Mutating a minibinder against a Bursaphelenchus GSKIP domain-containing protein

The binder covers a mostly helical surface toward the C-terminal end of its target, a GSKIP domain-containing protein from Bursaphelenchus. Aromatic and aliphatic side chains lie there among glutamates, lysines and an arginine, with a short loop alongside.

Target sequence: MATTGAVPSSKSLLDELNYAVIEVRPFVNEFNKSLRLTQGPELFYANLITLENKPATIELSTSGWRICSNKHNEATGEVVDFPKTTFETLSALLTTVSEGYKEAFAGSLVQRLEELAKQQAKEEKA

The starting design is a helical minibinder of 88 residues: SEIEEFREYLERLLEKELGMSPSAARELASFLASPEGIPSFLDAVLKNLRKRPDFSDEEIDELEREIRENPGKALEFFREILERAREQ

Structure prediction before any mutation:
Amino acid sequence: MATTGAVPSSKSLLDELNYAVIEVRPFVNEFNKSLRLTQGPELFYANLITLENKPATIELSTSGWRICSNKHNEATGEVVDFPKTTFETLSALLTTVSEGYKEAFAGSLVQRLEELAKQQAKEEKA
Amino acid sequence: SEIEEFREYLERLLEKELGMSPSAARELASFLASPEGIPSFLDAVLKNLRKRPDFSDEEIDELEREIRENPGKALEFFREILERAREQ
Repeated sequence: MATTGAVPSSKSLLDELNYAVIEVRPFVNEFNKSLRLTQGPELFYANLITLENKPATIELSTSGWRICSNKHNEATGEVVDFPKTTFETLSALLTTVSEGYKEAFAGSLVQRLEELAKQQAKEEKA
Repeated sequence: SEIEEFREYLERLLEKELGMSPSAARELASFLASPEGIPSFLDAVLKNLRKRPDFSDEEIDELEREIRENPGKALEFFREILERAREQ
């Protein structure tokens, strides 16, 4: 009965947040779950500092990822010079708002392509 | 289509090589292969290639021109990167 309301599992959103932290950490100056804002079950918050040293609070919900403040630990704040829309992935959000993220991510992707090509050539000789 | 082939290539690369979940890889690949994403993402890729010693500025300028004239050639562009890596 309690789950028939179709409420998304907070474990699912928490897992998405934890995965995103690992994925994006190399391409930002800071991305950590907020220790000051209430977490779950429907809303999660993280604090971001971009490679451009711009701070933000990031909200994760069933609607996706959005910037909710230009400051850390603010669930409702002023958002200036960032899009106010919701993104399906954190990487899409960061690609949009951080040129440094975009460049570093693209470089990582190029490097992985090159590693694959070298590995394939090696396996063909084996 | 060429754009759809590029999106599928990106989706597989993101999932298999960068370890993204299937849904995250699909959504990000769709964004990067969109009319809004392709020019911006490819510009970032080219900027990284200019840093490499095996790409000349003249080659990068030509690649940039070709992609801007025909964004559907993005898959061929990534295959060129792979071919150069195999030569090393």

Every structure and every effect on binding described here is computed rather than measured. Each round mutates the current lead, meaning the best binder so far, and all mutations are in the binder.

Round 1. Problem: What do L18M in helix 1 and K's substitution for R in helix 5, R86K, do to the starting design? Solution: The pair is predicted to boost binding and gives the new current lead. Binder L18 rests against target F105 and L109, while the longer methionine also reaches S108 and R112. Binder K86 keeps the arginine's contact with target A117 and salt bridge to E124, and adds Q120 and A121. Broader packing may explain the gain, though neither mutation is tested alone.

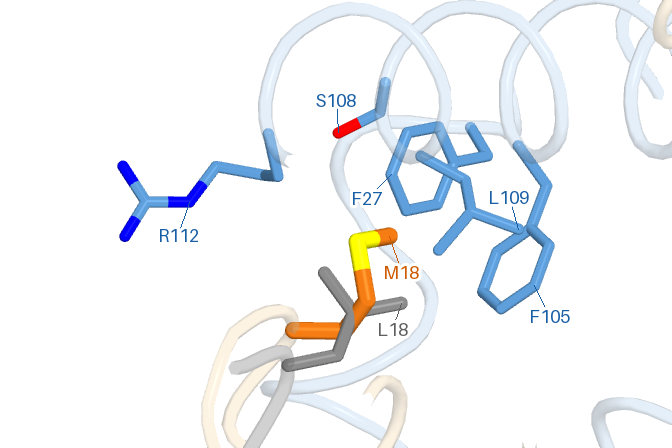
L18M is shown with target F105, S108, L109 and R112, with the old side chain gray, the new one orange and target residues blue. Dashes in these pictures mark polar contacts in a single prediction; the description keeps to bonds found in a majority of the models.

Round 2. Problem: How does the current lead fare with Y9H in helix 1 and F41H in helix 3? Solution: Together they are predicted to be very harmful, and are dropped. Beforehand, binder Y9 lies against target L113, and binder F41 against target A106 and L109. The mutant cannot be placed reliably on the target, so its contacts are unknown. Polar histidines plausibly suit these nonpolar partners poorly.

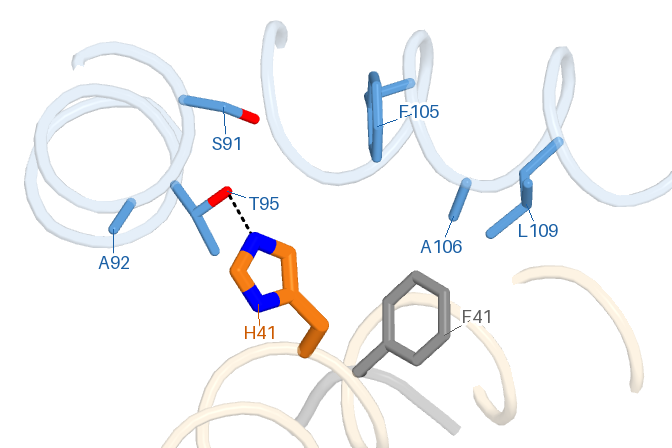
F41H is shown with target residues including F105, A106 and L109.

Round 3. Problem: What follows from I81E in helix 5? Solution: It is predicted to diminish binding sharply and is not kept. Binder I81 only grazes target L113, and the glutamate puts a negative charge near target E114. Binder K86 also loses touch with target Q120. Repulsion between like charges is a likely cost, perhaps along with poorer packing inside the binder.

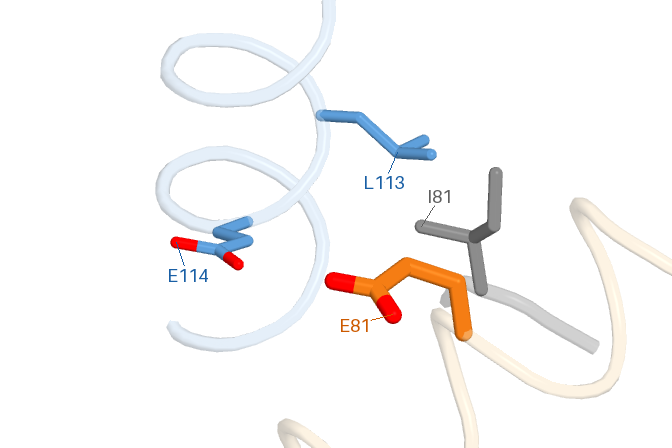
I81E is shown beside target L113 and E114.

Round 4. Problem: Does L32A in helix 2 make a difference? Solution: It is predicted to be harmful, so the leucine stays. Binder L32 makes only glancing contact with target T95, and alanine has no lasting partner. Although binder M20 and E27 gain contacts, binder L28 loses target S91 and A92, and binder F31 also loses that alanine. The leucine may therefore hold its neighbors in position.

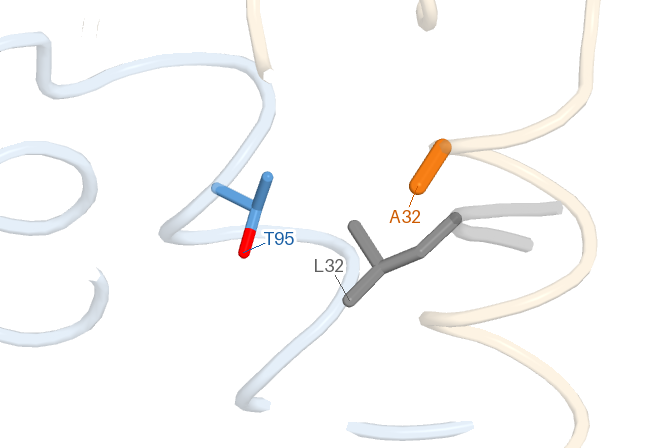
L32A is shown beside target T95.

Round 5. Problem: What happens when E17W in helix 1 is combined with K86G in helix 5? Solution: The combination is predicted to diminish binding greatly and is discarded. Binder W17 keeps the backbone hydrogen bond to target R112 and lies against R112 and L116, but the glutamate's salt bridge is gone. Binder G86 gives up the salt bridge to target E124 and the packing against A117, Q120 and A121. Glycine also tends to weaken helices, but the two mutations' effects cannot be separated.

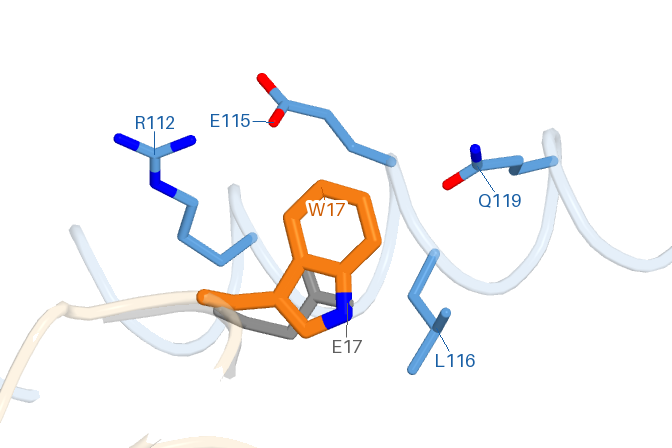
E17W is shown with target R112, E115, L116 and Q119.

Round 6. Problem: What is the effect of L32R in helix 2? Solution: Arginine is predicted to be very harmful here, and the current lead stands. Where the leucine just brushes target T95, binder R32 forms a hydrogen bond to it and reaches target F105. Yet binder L28 again loses target A92, and binder K86 loses target Q120. As with alanine, local packing may be disturbed, and a charge in nonpolar surroundings could add to the cost.

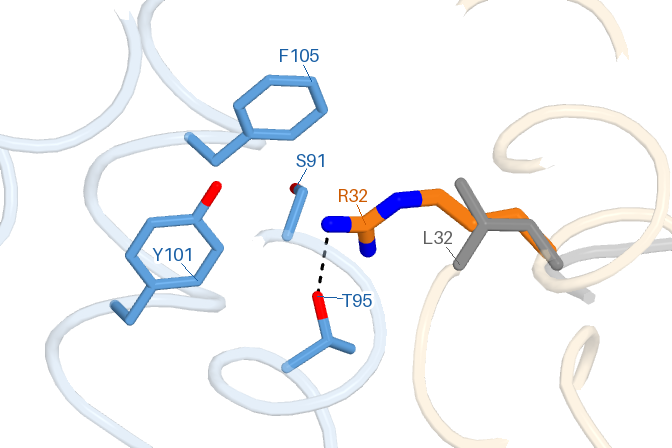
L32R is shown with target S91, T95, Y101 and F105.

Round 7. Problem: How does F55D, in a binder loop, turn out? Solution: It is predicted to diminish binding severely and is rejected. Neither side chain stays in contact with the target, but binder L82 loses target A117, and binder K86 loses target Q120 and A121. Replacing a ring with a small charged group may unsettle the binder's fold and shift helix 5.

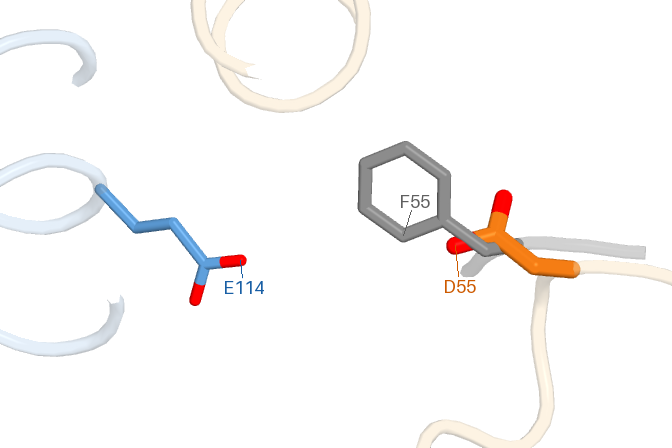
F55D is shown with target E114.

Round 8. Problem: How does F55W, at the same loop position, turn out? Solution: Tryptophan is predicted to be helpful and joins the current lead. Like phenylalanine, it has no persistent partner on the target, so the contacts do not explain the gain. A large aromatic ring that supports the binder's own structure would fit both results at this position.

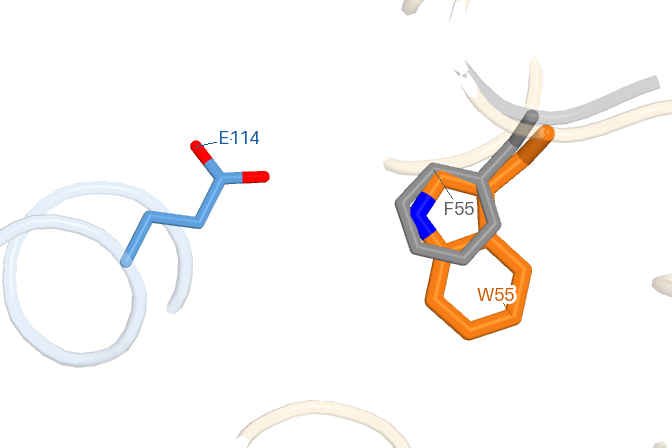
F55W is shown with target E114.

Round 9. Problem: What comes of L49I in helix 3 together with R79K in helix 5? Solution: These mutations are predicted to boost binding, and both are carried forward. Binder L49 hardly meets target V110, whereas isoleucine, which branches closer to the backbone, settles against it. Binder position 79 has no regular target contact before or after. Elsewhere, binder F78 gains target L109, and binder D43 approaches the like-charged target E99. Closer nonpolar packing may outweigh that repulsion, but the credit belongs to the pair.

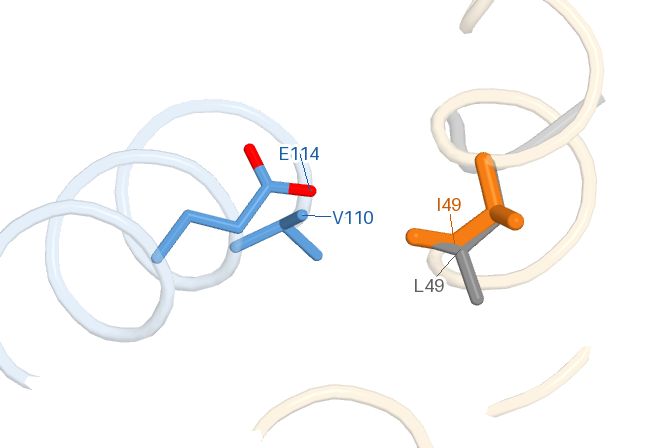
L49I is shown beside target V110 and E114.

Round 10. Problem: What does F31A in helix 2 do? Solution: It is predicted to be highly harmful and is left behind. The ring of binder F31 lies against target F87 and A92, and alanine keeps hold of neither. Binder E27 gains hydrogen bonds to the target loop at E88 and T89, while binder K47 loses its salt bridge to target E99. The new polar contacts apparently cannot make up for these losses.

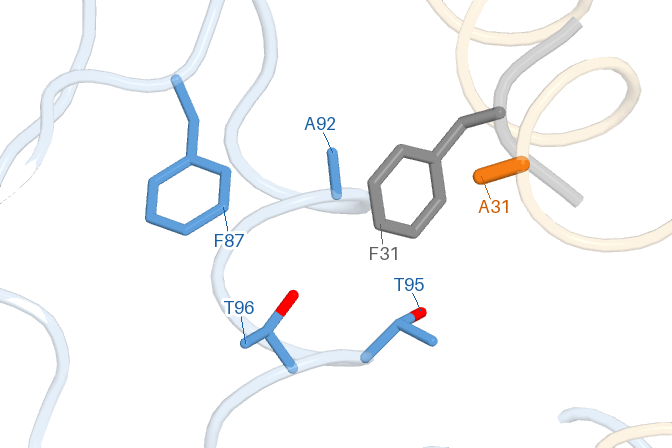
F31A is shown with target F87, A92, T95 and T96.

Round 11. Problem: How does the current lead respond to F31W in helix 2 and A44R in helix 3? Solution: The pair is predicted to diminish binding steeply, so neither is kept. Binder W31 retains target A92 but trades F87 for T95. Binder A44 sits against target K102 and E103, and arginine adds salt bridges to target E99 and E103 while bringing its positive charge near K102. The salt bridges from binder E17 to target R112 and from binder K47 to target E99 disappear. Either larger side chain could be straining the fit.

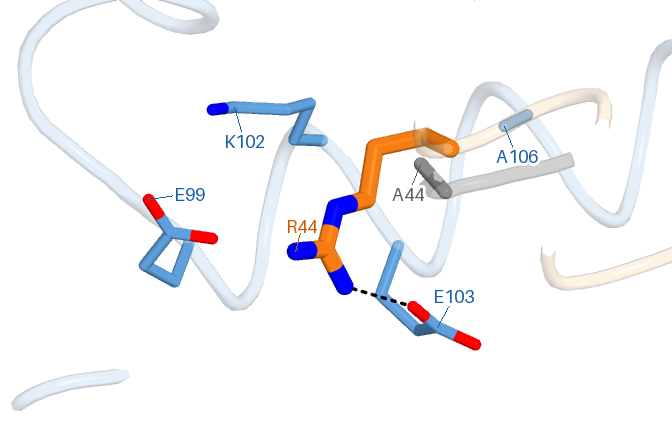
A44R is shown with target E99, K102, E103 and A106.

Round 12. Problem: What is the outcome of E27S in helix 2? Solution: It is predicted to be harmless but of no clear benefit, and the current lead is unchanged. Binder E27 touches target E88 and T89, close to the negative charge of E88. Serine removes that repulsion and forms a hydrogen bond to E88, but no longer leans on T89. The gain and loss may roughly cancel.

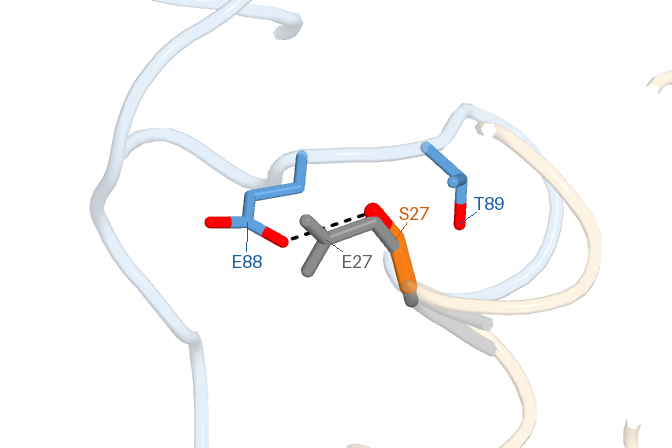
E27S is shown beside target E88 and T89.

Round 13. Problem: What results from E17M in helix 1 with F78R in helix 5? Solution: This combination is predicted to be very harmful and is set aside. Binder M17 keeps the backbone hydrogen bond to target R112 and rests against that residue, but loses the salt bridge and the contact with target L116. Binder R78 loses the phenylalanine's hold on target L109. Putting a charge in place of nonpolar packing is a plausible cause, though it is not tested separately.

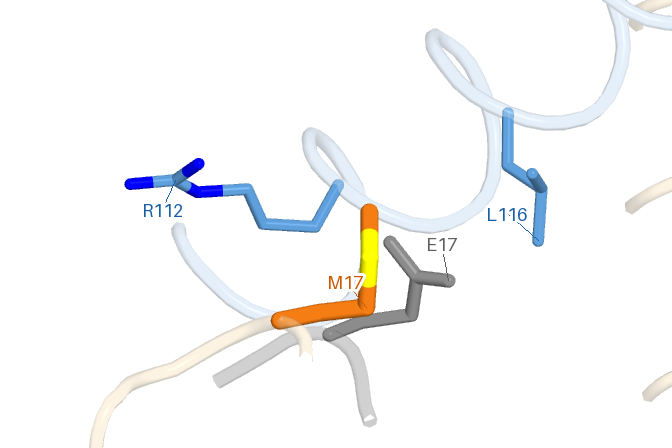
E17M is shown beside target R112 and L116.

Round 14. Problem: What do E17N in helix 1, E27K in helix 2 and L82M in helix 5 do together? Solution: They are predicted to be helpful, and all enter the current lead. Binder N17 retains only the backbone hydrogen bond to target R112, so the salt bridge appears dispensable in this combination. Binder K27 still touches target E88 and T89, now without the clash of like charges. Binder M82 adds target L116 to the leucine's partners, L113 and A117. Better charge matching and wider packing may both contribute.

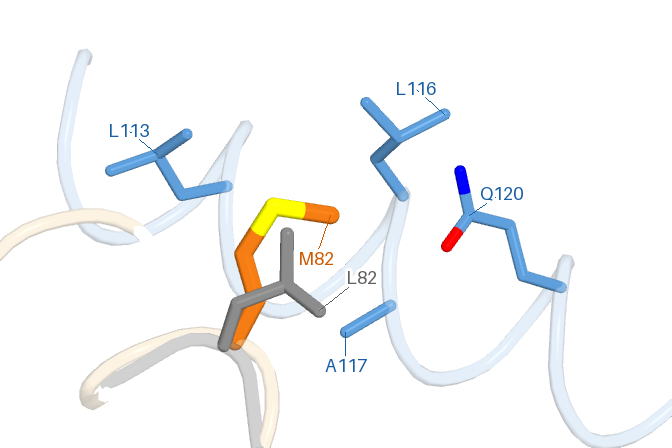
L82M is shown with target L113, L116, A117 and Q120.

Round 15. Problem: How does F31I in helix 2 fare? Solution: It is predicted to diminish binding strongly, so phenylalanine stays. Isoleucine loses target F87 and only skims A92. Binder L28 also loses target A92, and binder Y9 loses target L113. Taken with the alanine and tryptophan variants, this suggests that the site needs phenylalanine's shape as well as its nonpolar character.

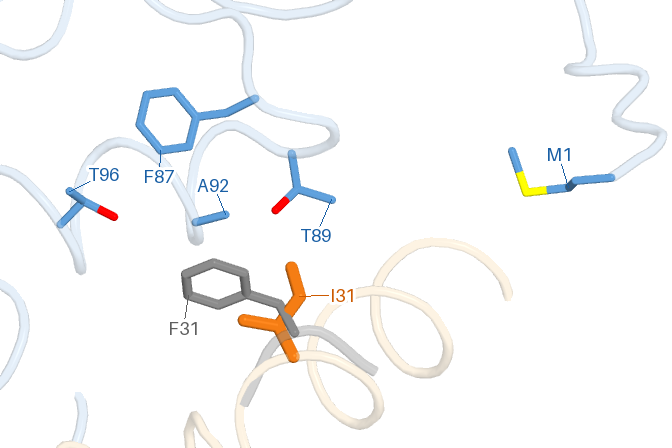
F31I is shown with target residues including F87, T89, A92 and T96.

Round 16. Problem: What is the effect of L14V in helix 1 with L28K in helix 2? Solution: The pair is predicted to be harmful and is not adopted. The shorter binder V14 scarcely reaches target F105, which the leucine covers. Binder K28 keeps target S91 and F105 and forms hydrogen bonds to S91 and Y101, but loses A92. Binder F31 also loses target F87. Looser packing or a partly buried charge could be responsible.

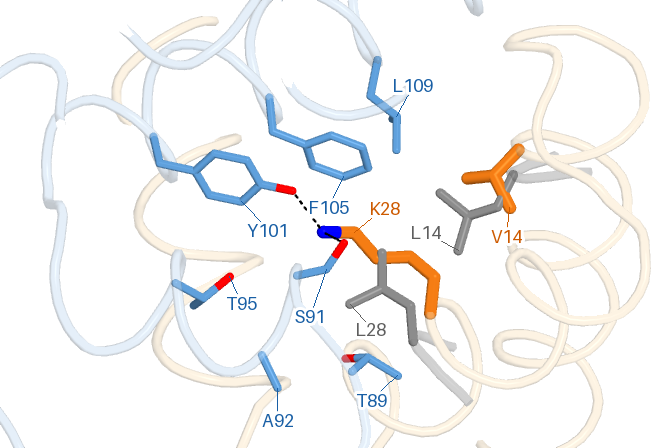
L28K and L14V are shown with target residues including S91, A92, Y101 and F105.

The best design overall is the current lead from round 14. It carries E17N, L18M, E27K, L49I, F55W, R79K, L82M and R86K, which together are predicted to boost binding greatly over the start, and its interface is modelled with confidence.

Final sequence: SEIEEFREYLERLLEKNMGMSPSAARKLASFLASPEGIPSFLDAVLKNIRKRPDWSDEEIDELEREIRENPGKALEFFKEIMERAKEQ

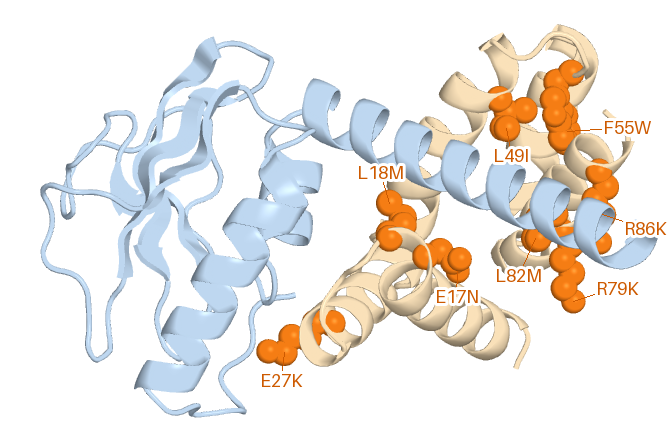
The whole final complex is shown with the target pale blue, the binder pale orange and side chains that differ from the start as orange spheres.

The predictions favor a binder that covers target F105, L109, V110 and L113 with nonpolar or aromatic side chains, here binder Y9, L13, L14, M18, F41, I49, F78, I81 and M82. Around target F87 and A92, they favor phenylalanine at binder position 31, with leucines at 28 and 32. Away from the interface, tryptophan is the preferred residue among those tried at binder position 55.

At the polar edges, the favored design pairs binder K47 with target E99 and E103, binder R52 with target E114, and binder K86 with target E124. It also places binder K27 beside target E88 and keeps binder A44 small next to target K102. The predictions argue against an acid at binder position 55 or 81, against putting charges into nonpolar packing, and against giving up a close fit merely to gain hydrogen bonds or salt bridges.